The target is the FAD-binding domain of CarAd, a ferredoxin–NAD(P)+ reductase from Metapseudomonas resinovorans: ISRMEAEVVEVRALTHDLLSVRLRTDGPANFLPGQFCLVEAEQLPGVVRAYSMANLKNPEGIWEFYIKRVPTGRFSPWLFENRKEGARLFLTGPMGTSFFR

The starting design is an 88-residue helical minibinder: MSLYEMPKEDASVFGSLVFLAKKIGLIDEEDFNEALRLMINFEPEKLEKLIRKYVINNREKFKKKVKGIDADELIDKALELFEKYKSQ

Predicted starting complex, target first:
């Protein structure tokens, strides 16, 4: 399974505690509806989270996630406070088998 | 061993169980995040303990809440894979 470097290319606040985050990878974003990725930030070693993609597969390499702030968590508060274009994350996946169908 | 050193099919079995358990409310946030860490830095004995605690011991509830898949097949495949990777 692949670990991909990804760059934040767009962040939109959907609500006060929900972000739409769009990441770009060098290669195409090849995933199926219902699949998810593990997400890590270099600045948060040992912290791993999982999110389902909110968009569809595409050749541009765009992976979109809806990320809700969890006030007692380590990842989403960091993301909310460091949400800016150009930030780098790592994606592992896509994961999810035909069992999701 | 790490998640990156296993076939995509095997990784997806473990990921699907952990992700579904969280989605349907069977596993709390702290142990869910621990399971994700145990997948990345793969420790099959520790991961199996969490999966048994939250999914296998609640198999009927898991099966009832998980839709669109054969939950028994997913669980049985995971148990097979735990034995495979513990023997390495």
């Amino acid at each position: 399974i692949s670990r991909m470097e990804a760059e934040v290319v767009e962040v939109r606040a959907l609500t006060h505690d929900l972000l739409s985050v769009r990441l770009r990878t060098d290669g195409p974003a090849n995933f199926l509806p219902g699949q998810f990725c593990l997400v890590e930030a270099e600045q948060l070693p040992g912290v791993v989270r999982a999110y389902s993609m909110a968009n569809l597969k595409n050749p541009e390499g765009i992976w979109e996630f809806y990320i809700k702030r969890v006030p007692t968590g380590r990842f989403s508060p960091w993301l909310f406070e460091n949400r800016k274009e150009g930030a780098r994350l790592f994606l592992t996946g896509p994961m999810g088998t035909s069992f999701f169908r | 061993m790490s998640l990156y050193e296993m076939p995509k099919e095997d990784a997806s079995v473990f990921g699907s169980l952990v992700f579904l358990a969280k989605k349907i409310g069977l596993i709390d946030e702290e142990d869910f995040n621990e399971a994700l860490r145990l997948m990345i830095n793969f420790e099959p004995e520790k991961l199996e303990k969490l999966i048994r605690k939250y999914v296998i011991n609640n198999r009927e509830k898991f099966k009832k809440k998980v839709k669109g898949i054969d939950a028994d097949e997913l669980i049985d495949k995971a148990l097979e894979l735990f034995e495979k990777y513990k023997s390495q």

The site spans target strands carrying F36, L38, R49 and A50, and loops carrying I1, V48, M95, F99 and F100. All structures and outcomes here come from computation, not experiment. Each variant is compared with the baseline, the best design so far, and residues belong to the binder unless marked as the target's.

## F32M, N33Y, R37S

On helix 2, F32 grazes target A50, N33 rests against target R49, and R37 puts a like charge near that arginine. Is predicted binding stronger or weaker with F32M, N33Y and R37S?

Weaker. The binder has no reliable placement, so any relief from charge repulsion seems to be outweighed.

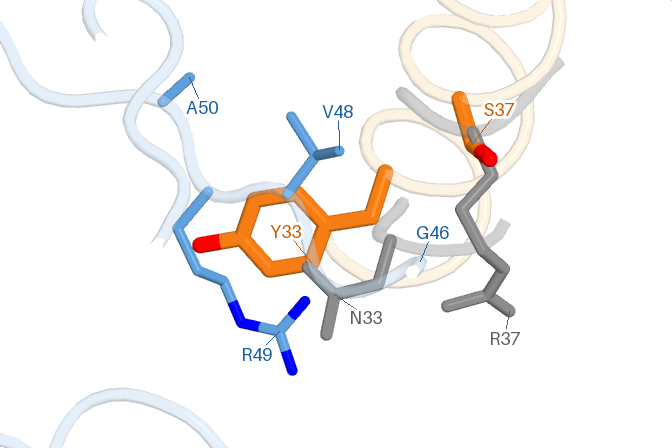
N33Y and R37S, with old side chains gray, new ones orange, and target G46, V48, R49 and A50 blue. The close-ups each come from a single predicted structure, whose polar contacts are dashed; the text follows the consensus of the predictions, so the two can differ.

## M39H

M39, on helix 2, lightly touches target M95. Should we expect M39H to keep, gain or lose binding?

To lose a great deal, with no clear pose left. Polar histidine probably suits this greasy neighborhood less than flexible methionine does.

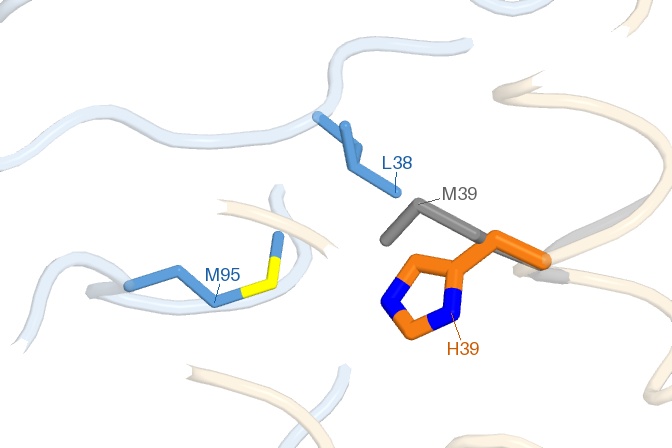
M39H laid onto the baseline pose, near target L38 and M95.

## L20A, N33L, E73K

L20 on helix 1 and E73 on helix 4 have no steady partners, while N33 meets target R49. Do L20A, N33L and E73K sacrifice predicted strength?

Yes, heavily. The pose becomes uncertain, and the contacts cannot say which mutation is responsible.

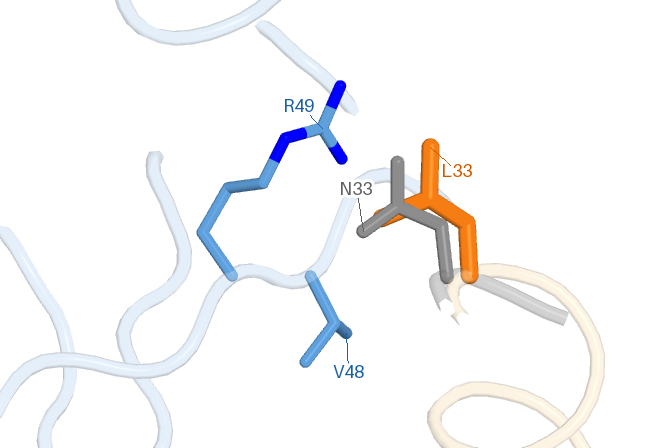
N33L beside target V48 and R49.

## S12A, G15L, F32Y, L74F

On helix 1, S12 skims target M95, G96 and T97, and G15 skims target F36. F32 grazes target A50, and L74 leans on target F99. Do S12A, G15L, F32Y and L74F make modelled binding stronger or weaker?

Much weaker, with no settled pose. One suspect is leucine crowding the space beside a former glycine.

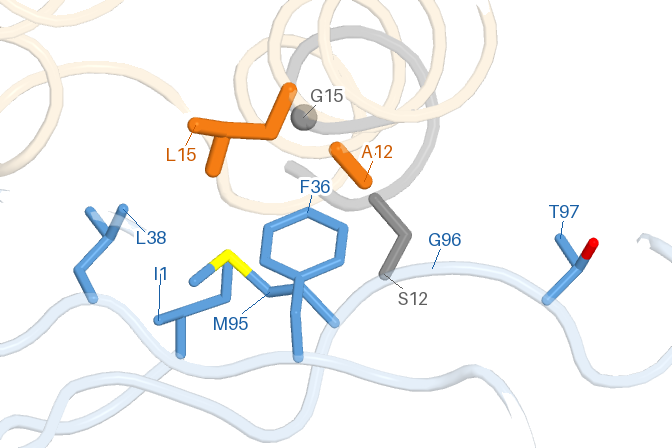
G15L and S12A near target F36, M95, G96 and T97.

## I69L

I69, on helix 4, sits against target F99. Is I69L expected to keep, gain or lose binding?

Likely to keep it. Leucine only brushes target T97 and F99, suggesting that the exact shape matters little here. The baseline stays.

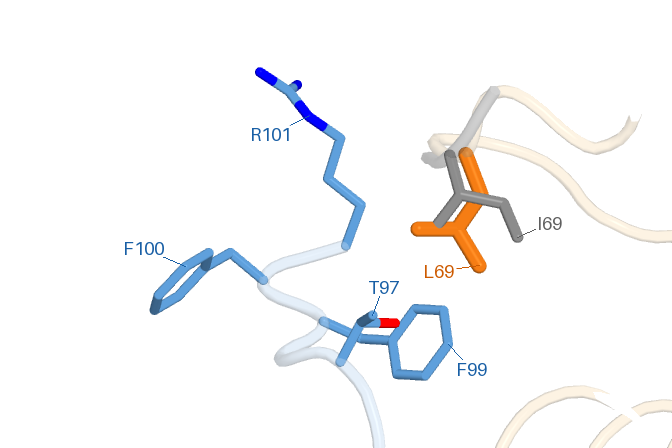
I69L with target T97, F99, F100 and R101.

## Y4F, S12A, F19W, N33F

Y4, in the opening loop, contacts target R3 and hydrogen-bonds to target E40 and T92. F19, on helix 1, lies against target F36 and A50, S12 skims the target's M95 loop, and N33 meets target R49. Do Y4F, S12A, F19W and N33F cost predicted strength?

Yes, a lot, and no dependable pose emerges. Lost hydroxyls and added bulk could both contribute.

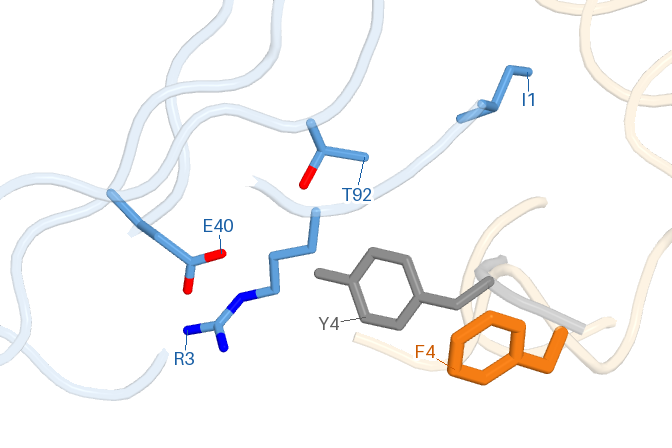
Y4F among target I1, R3, E40 and T92.

## S12T

S12T adds a methyl group to the serine skimming target M95, G96 and T97. Is computed binding stronger or weaker?

Weaker, and the placement turns doubtful. Threonine keeps the hydroxyl, so its branch may fit poorly in the helix or against this loop.

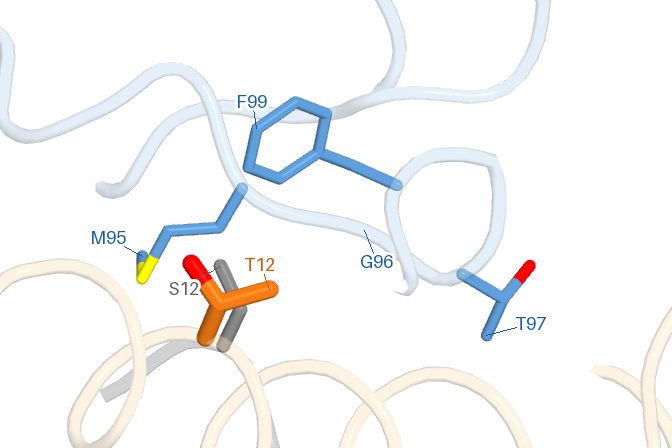
S12T beside target M95, G96, T97 and F99.

## S16T, N33T, L36E

S16, on helix 1, brushes target F36, G96 and T97. N33 meets target R49, and L36 on helix 2 nestles among target L38, V48, R49 and A50. What should S16T, N33T and L36E do to binding?

They are predicted to leave it about equal, and are not kept. In a shifted pose, E36 forms a salt bridge with target R49, while E36 and T16 hydrogen-bond to the target's backbone. Losses may offset this: T33 has no steady contact, and Y4 drops its bond to target T92.

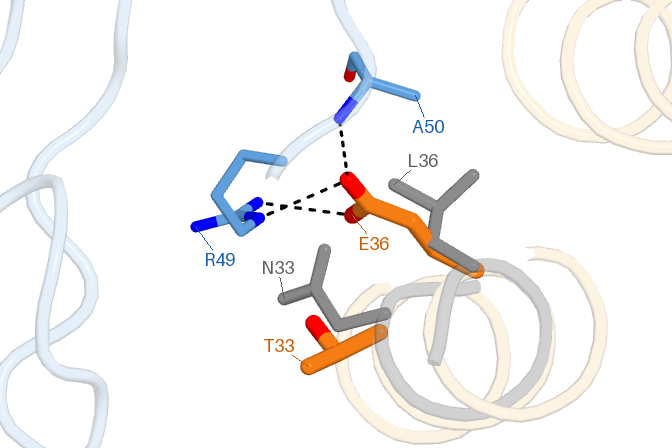
L36E and N33T near target R49 and A50, with the old binder laid onto the new pose.

## L3I, G15F, E73L

Loop residue L3 rests on target I1, G15 skims target F36, and E73 has no steady partner. Do L3I, G15F and E73L sacrifice modelled strength?

Yes, severely, leaving no trustworthy pose. A ring replacing glycine plausibly obstructs helix 1, though that change is not isolated.

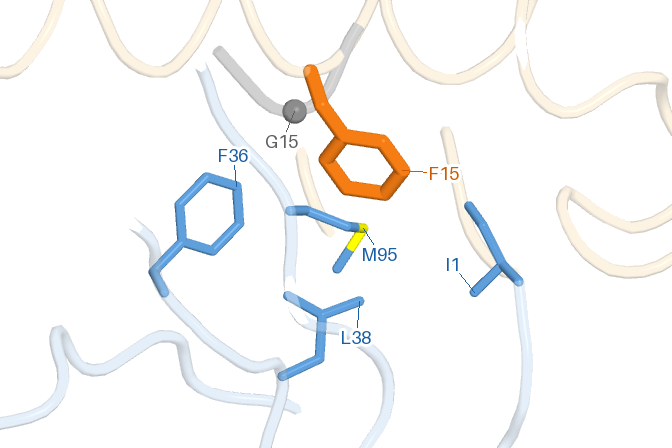
G15F with target I1, F36, L38 and M95.

## V13I, F19L, I69L

Target F99 is grazed by V13 on helix 1 and met more firmly by I69, while F19 contacts target F36 and A50. Is predicted binding stronger or weaker with V13I, F19L and I69L?

Neither, so the baseline stands. L19 keeps the ring's partners, suggesting that aromaticity is dispensable. I13 settles against target F99 and L69 reaches target F100, without net benefit.

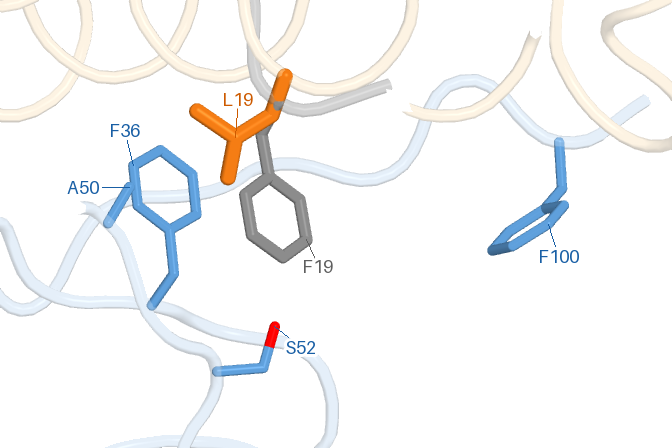
F19L near target F36, A50, S52 and F100.

## L20K, L36W, R37L

L20 has no steady contact, L36 occupies the patch around target L38 and V48, and R37 lies near target R49. Are L20K, L36W and R37L expected to keep, gain or lose binding?

Likely to gain it, and all three enter the baseline. W36 reaches target F36 and M95, L37 brushes target G46 and V48, and K20 has no steady partner. E29 and E30 gain salt bridges to target R49 and R74, respectively. Removing R37's positive charge may help those pairs form.

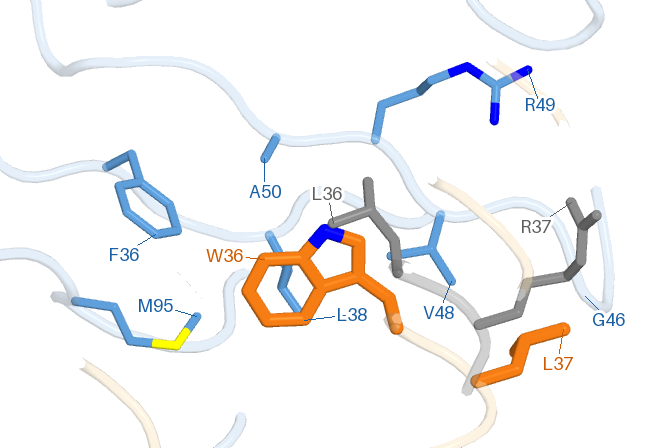
L36W and R37L with target F36, L38, G46, V48, R49 and M95.

## Y4E, L37I, E73I

Y4 now rests on target R3, L37 brushes target G46 and V48, and E73 grazes target F100 and R101. Do Y4E, L37I and E73I give up predicted strength?

Yes, a great deal, and the pose is unresolved. Losing the tyrosine ring is one possible cause.

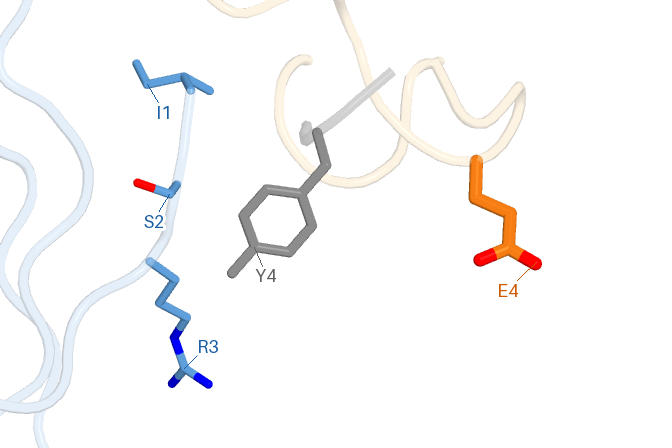
Y4E laid onto the baseline pose, near target I1, S2 and R3.

## K8I, A11M, W36L, E73M

On helix 1, K8 lightly touches target I1 and P94, and A11 target I1 and M95. W36 covers the patch around target L38, and E73 grazes target F100 and R101. Is computed binding stronger or weaker with K8I, A11M, W36L and E73M?

Weaker. I8 and M11 both engage target M95, but the pose shifts, separating F19 from target F36 and E30 from target R74. The new contacts may come at the expense of better ones.

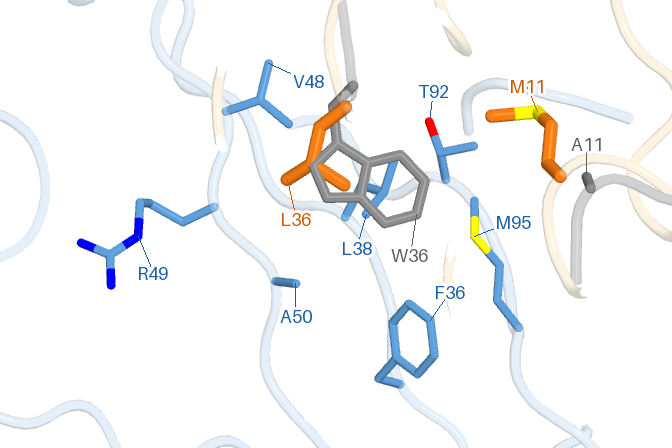
W36L and A11M near target L38, V48, R49, T92 and M95.

## W36L

W36 contacts target F36, L38, V48 and M95. Should W36L alone keep, gain or lose binding?

It is predicted to gain, and becomes the baseline. L36 meets target L38, V48 and R49, while L37 settles onto target V48 and I40 onto target L38. The smaller residue probably lets helix 2 seat better. This also points to L20K and R37L, rather than tryptophan, as the source of the earlier gain.

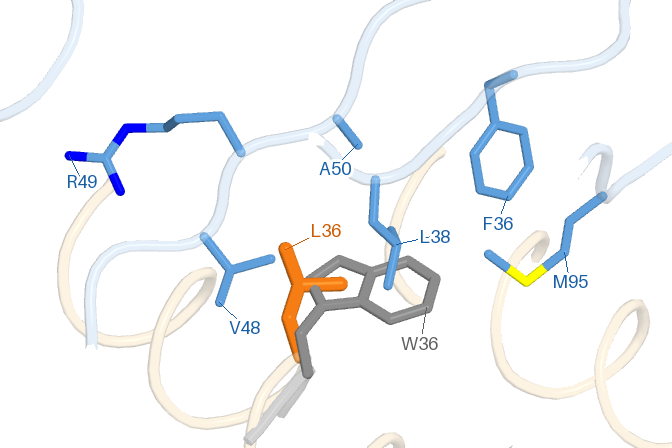
W36L among target F36, L38, V48, R49, A50 and M95.

## Y4R, E9D, A11R, F19D

Y4 lies along the target's N-terminus and bonds to target T92. On helix 1, E9 grazes target F99, A11 grazes target I1 and M95, and F19 covers target F36 and A50. Do Y4R, E9D, A11R and F19D sacrifice modelled strength?

Yes, drastically, with no credible pose. Forcing charges against nonpolar surfaces is a likely cost.

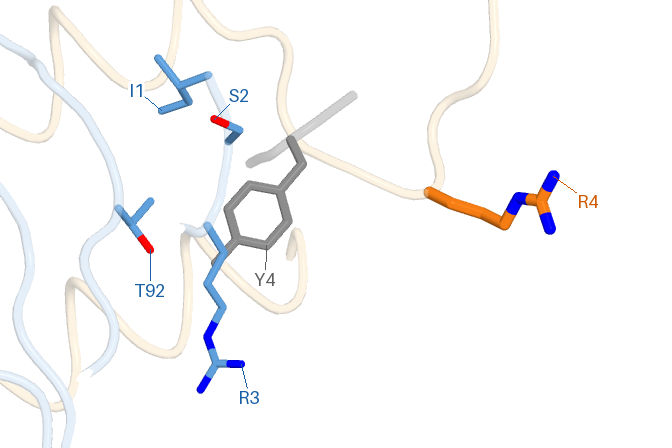
Y4R laid onto the baseline pose, near target I1, S2, R3 and T92.

## G15V

G15 makes only glancing contact with target F36. Is predicted binding stronger or weaker with G15V?

Far weaker, and the binder cannot be placed reliably. Echoing the variants containing G15L and G15F, this single mutation suggests there is no room here for bulk.

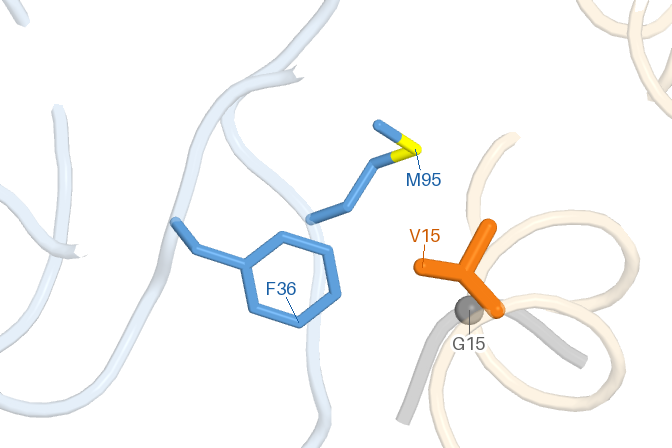
G15V beside target F36 and M95.

## F32I, D70E, E73L, L74V

F32 now rests on target A50. On helix 4, E73 contacts target F100, which D70 and L74 only brush. Are F32I, D70E, E73L and L74V expected to keep, gain or lose binding?

Likely to gain it, and all four are kept. The pose shifts: E70 and L73 meet target F99, V74 meets target F100, and I32 has no steady contact. Better coverage of those rings may explain the gain, though no single mutation can take credit.

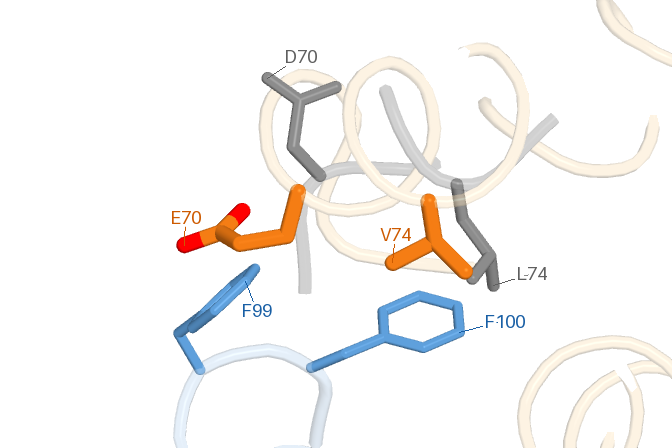
L74V and D70E with target F99 and F100.

## L36R

L36 sits against target L38 and V48. Does L36R sacrifice predicted strength?

Yes, greatly. The binder adopts a different pose, with R36 against target F36. Unlike the glutamate tried earlier, arginine would be repelled by target R49, and it probably suits the nonpolar patch poorly.

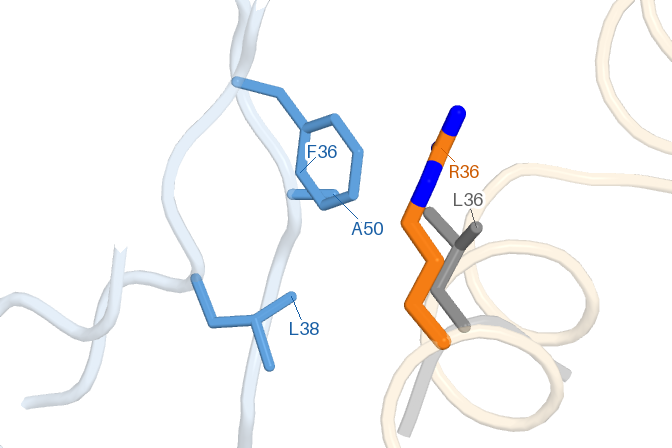
L36R near target F36, L38 and A50, with the old binder laid onto the new pose.

## What the target wants

The best design carries L20K, F32I, R37L, D70E, E73L and L74V, and is predicted to bind far better than the start, with a confidently modelled interface: MSLYEMPKEDASVFGSLVFKAKKIGLIDEEDINEALLLMINFEPEKLEKLIRKYVINNREKFKKKVKGIEADLVIDKALELFEKYKSQ

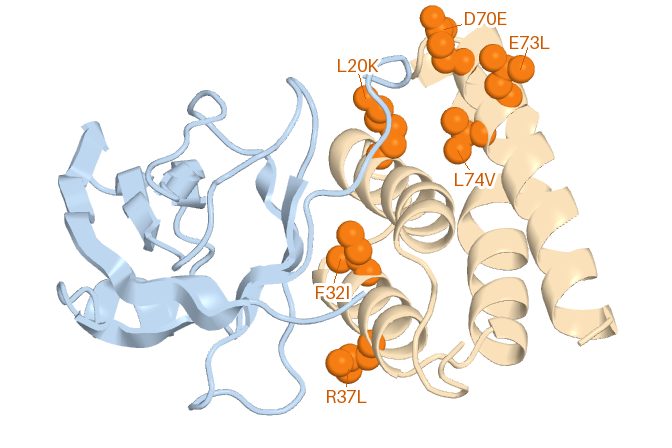
The final complex, with the target pale blue, the binder pale orange, and side chains that differ from the start as orange spheres.

The predictions favor medium-sized nonpolar side chains on helix 2: L36, L37 and I40 over the target's L38 and V48 patch, and M39 against target M95. Polar partners border them, with E29 and N33 engaging target R49 and E30 pairing with target R74.

On helix 1 they favor glycine at 15, serine at 12, where it hydrogen-bonds to the backbone of target G96, and a hydrophobic residue at 19 against target F36 and A50. Target F99 is covered by E70 and L73, and target F100 by a cluster including L17, K20, F62 and V74.

They argue against positive charge at 36 or 37, tryptophan at 36, histidine at 39, and extra bulk at 12 or 15. On this target, a light contact does not necessarily mean there is room to fill.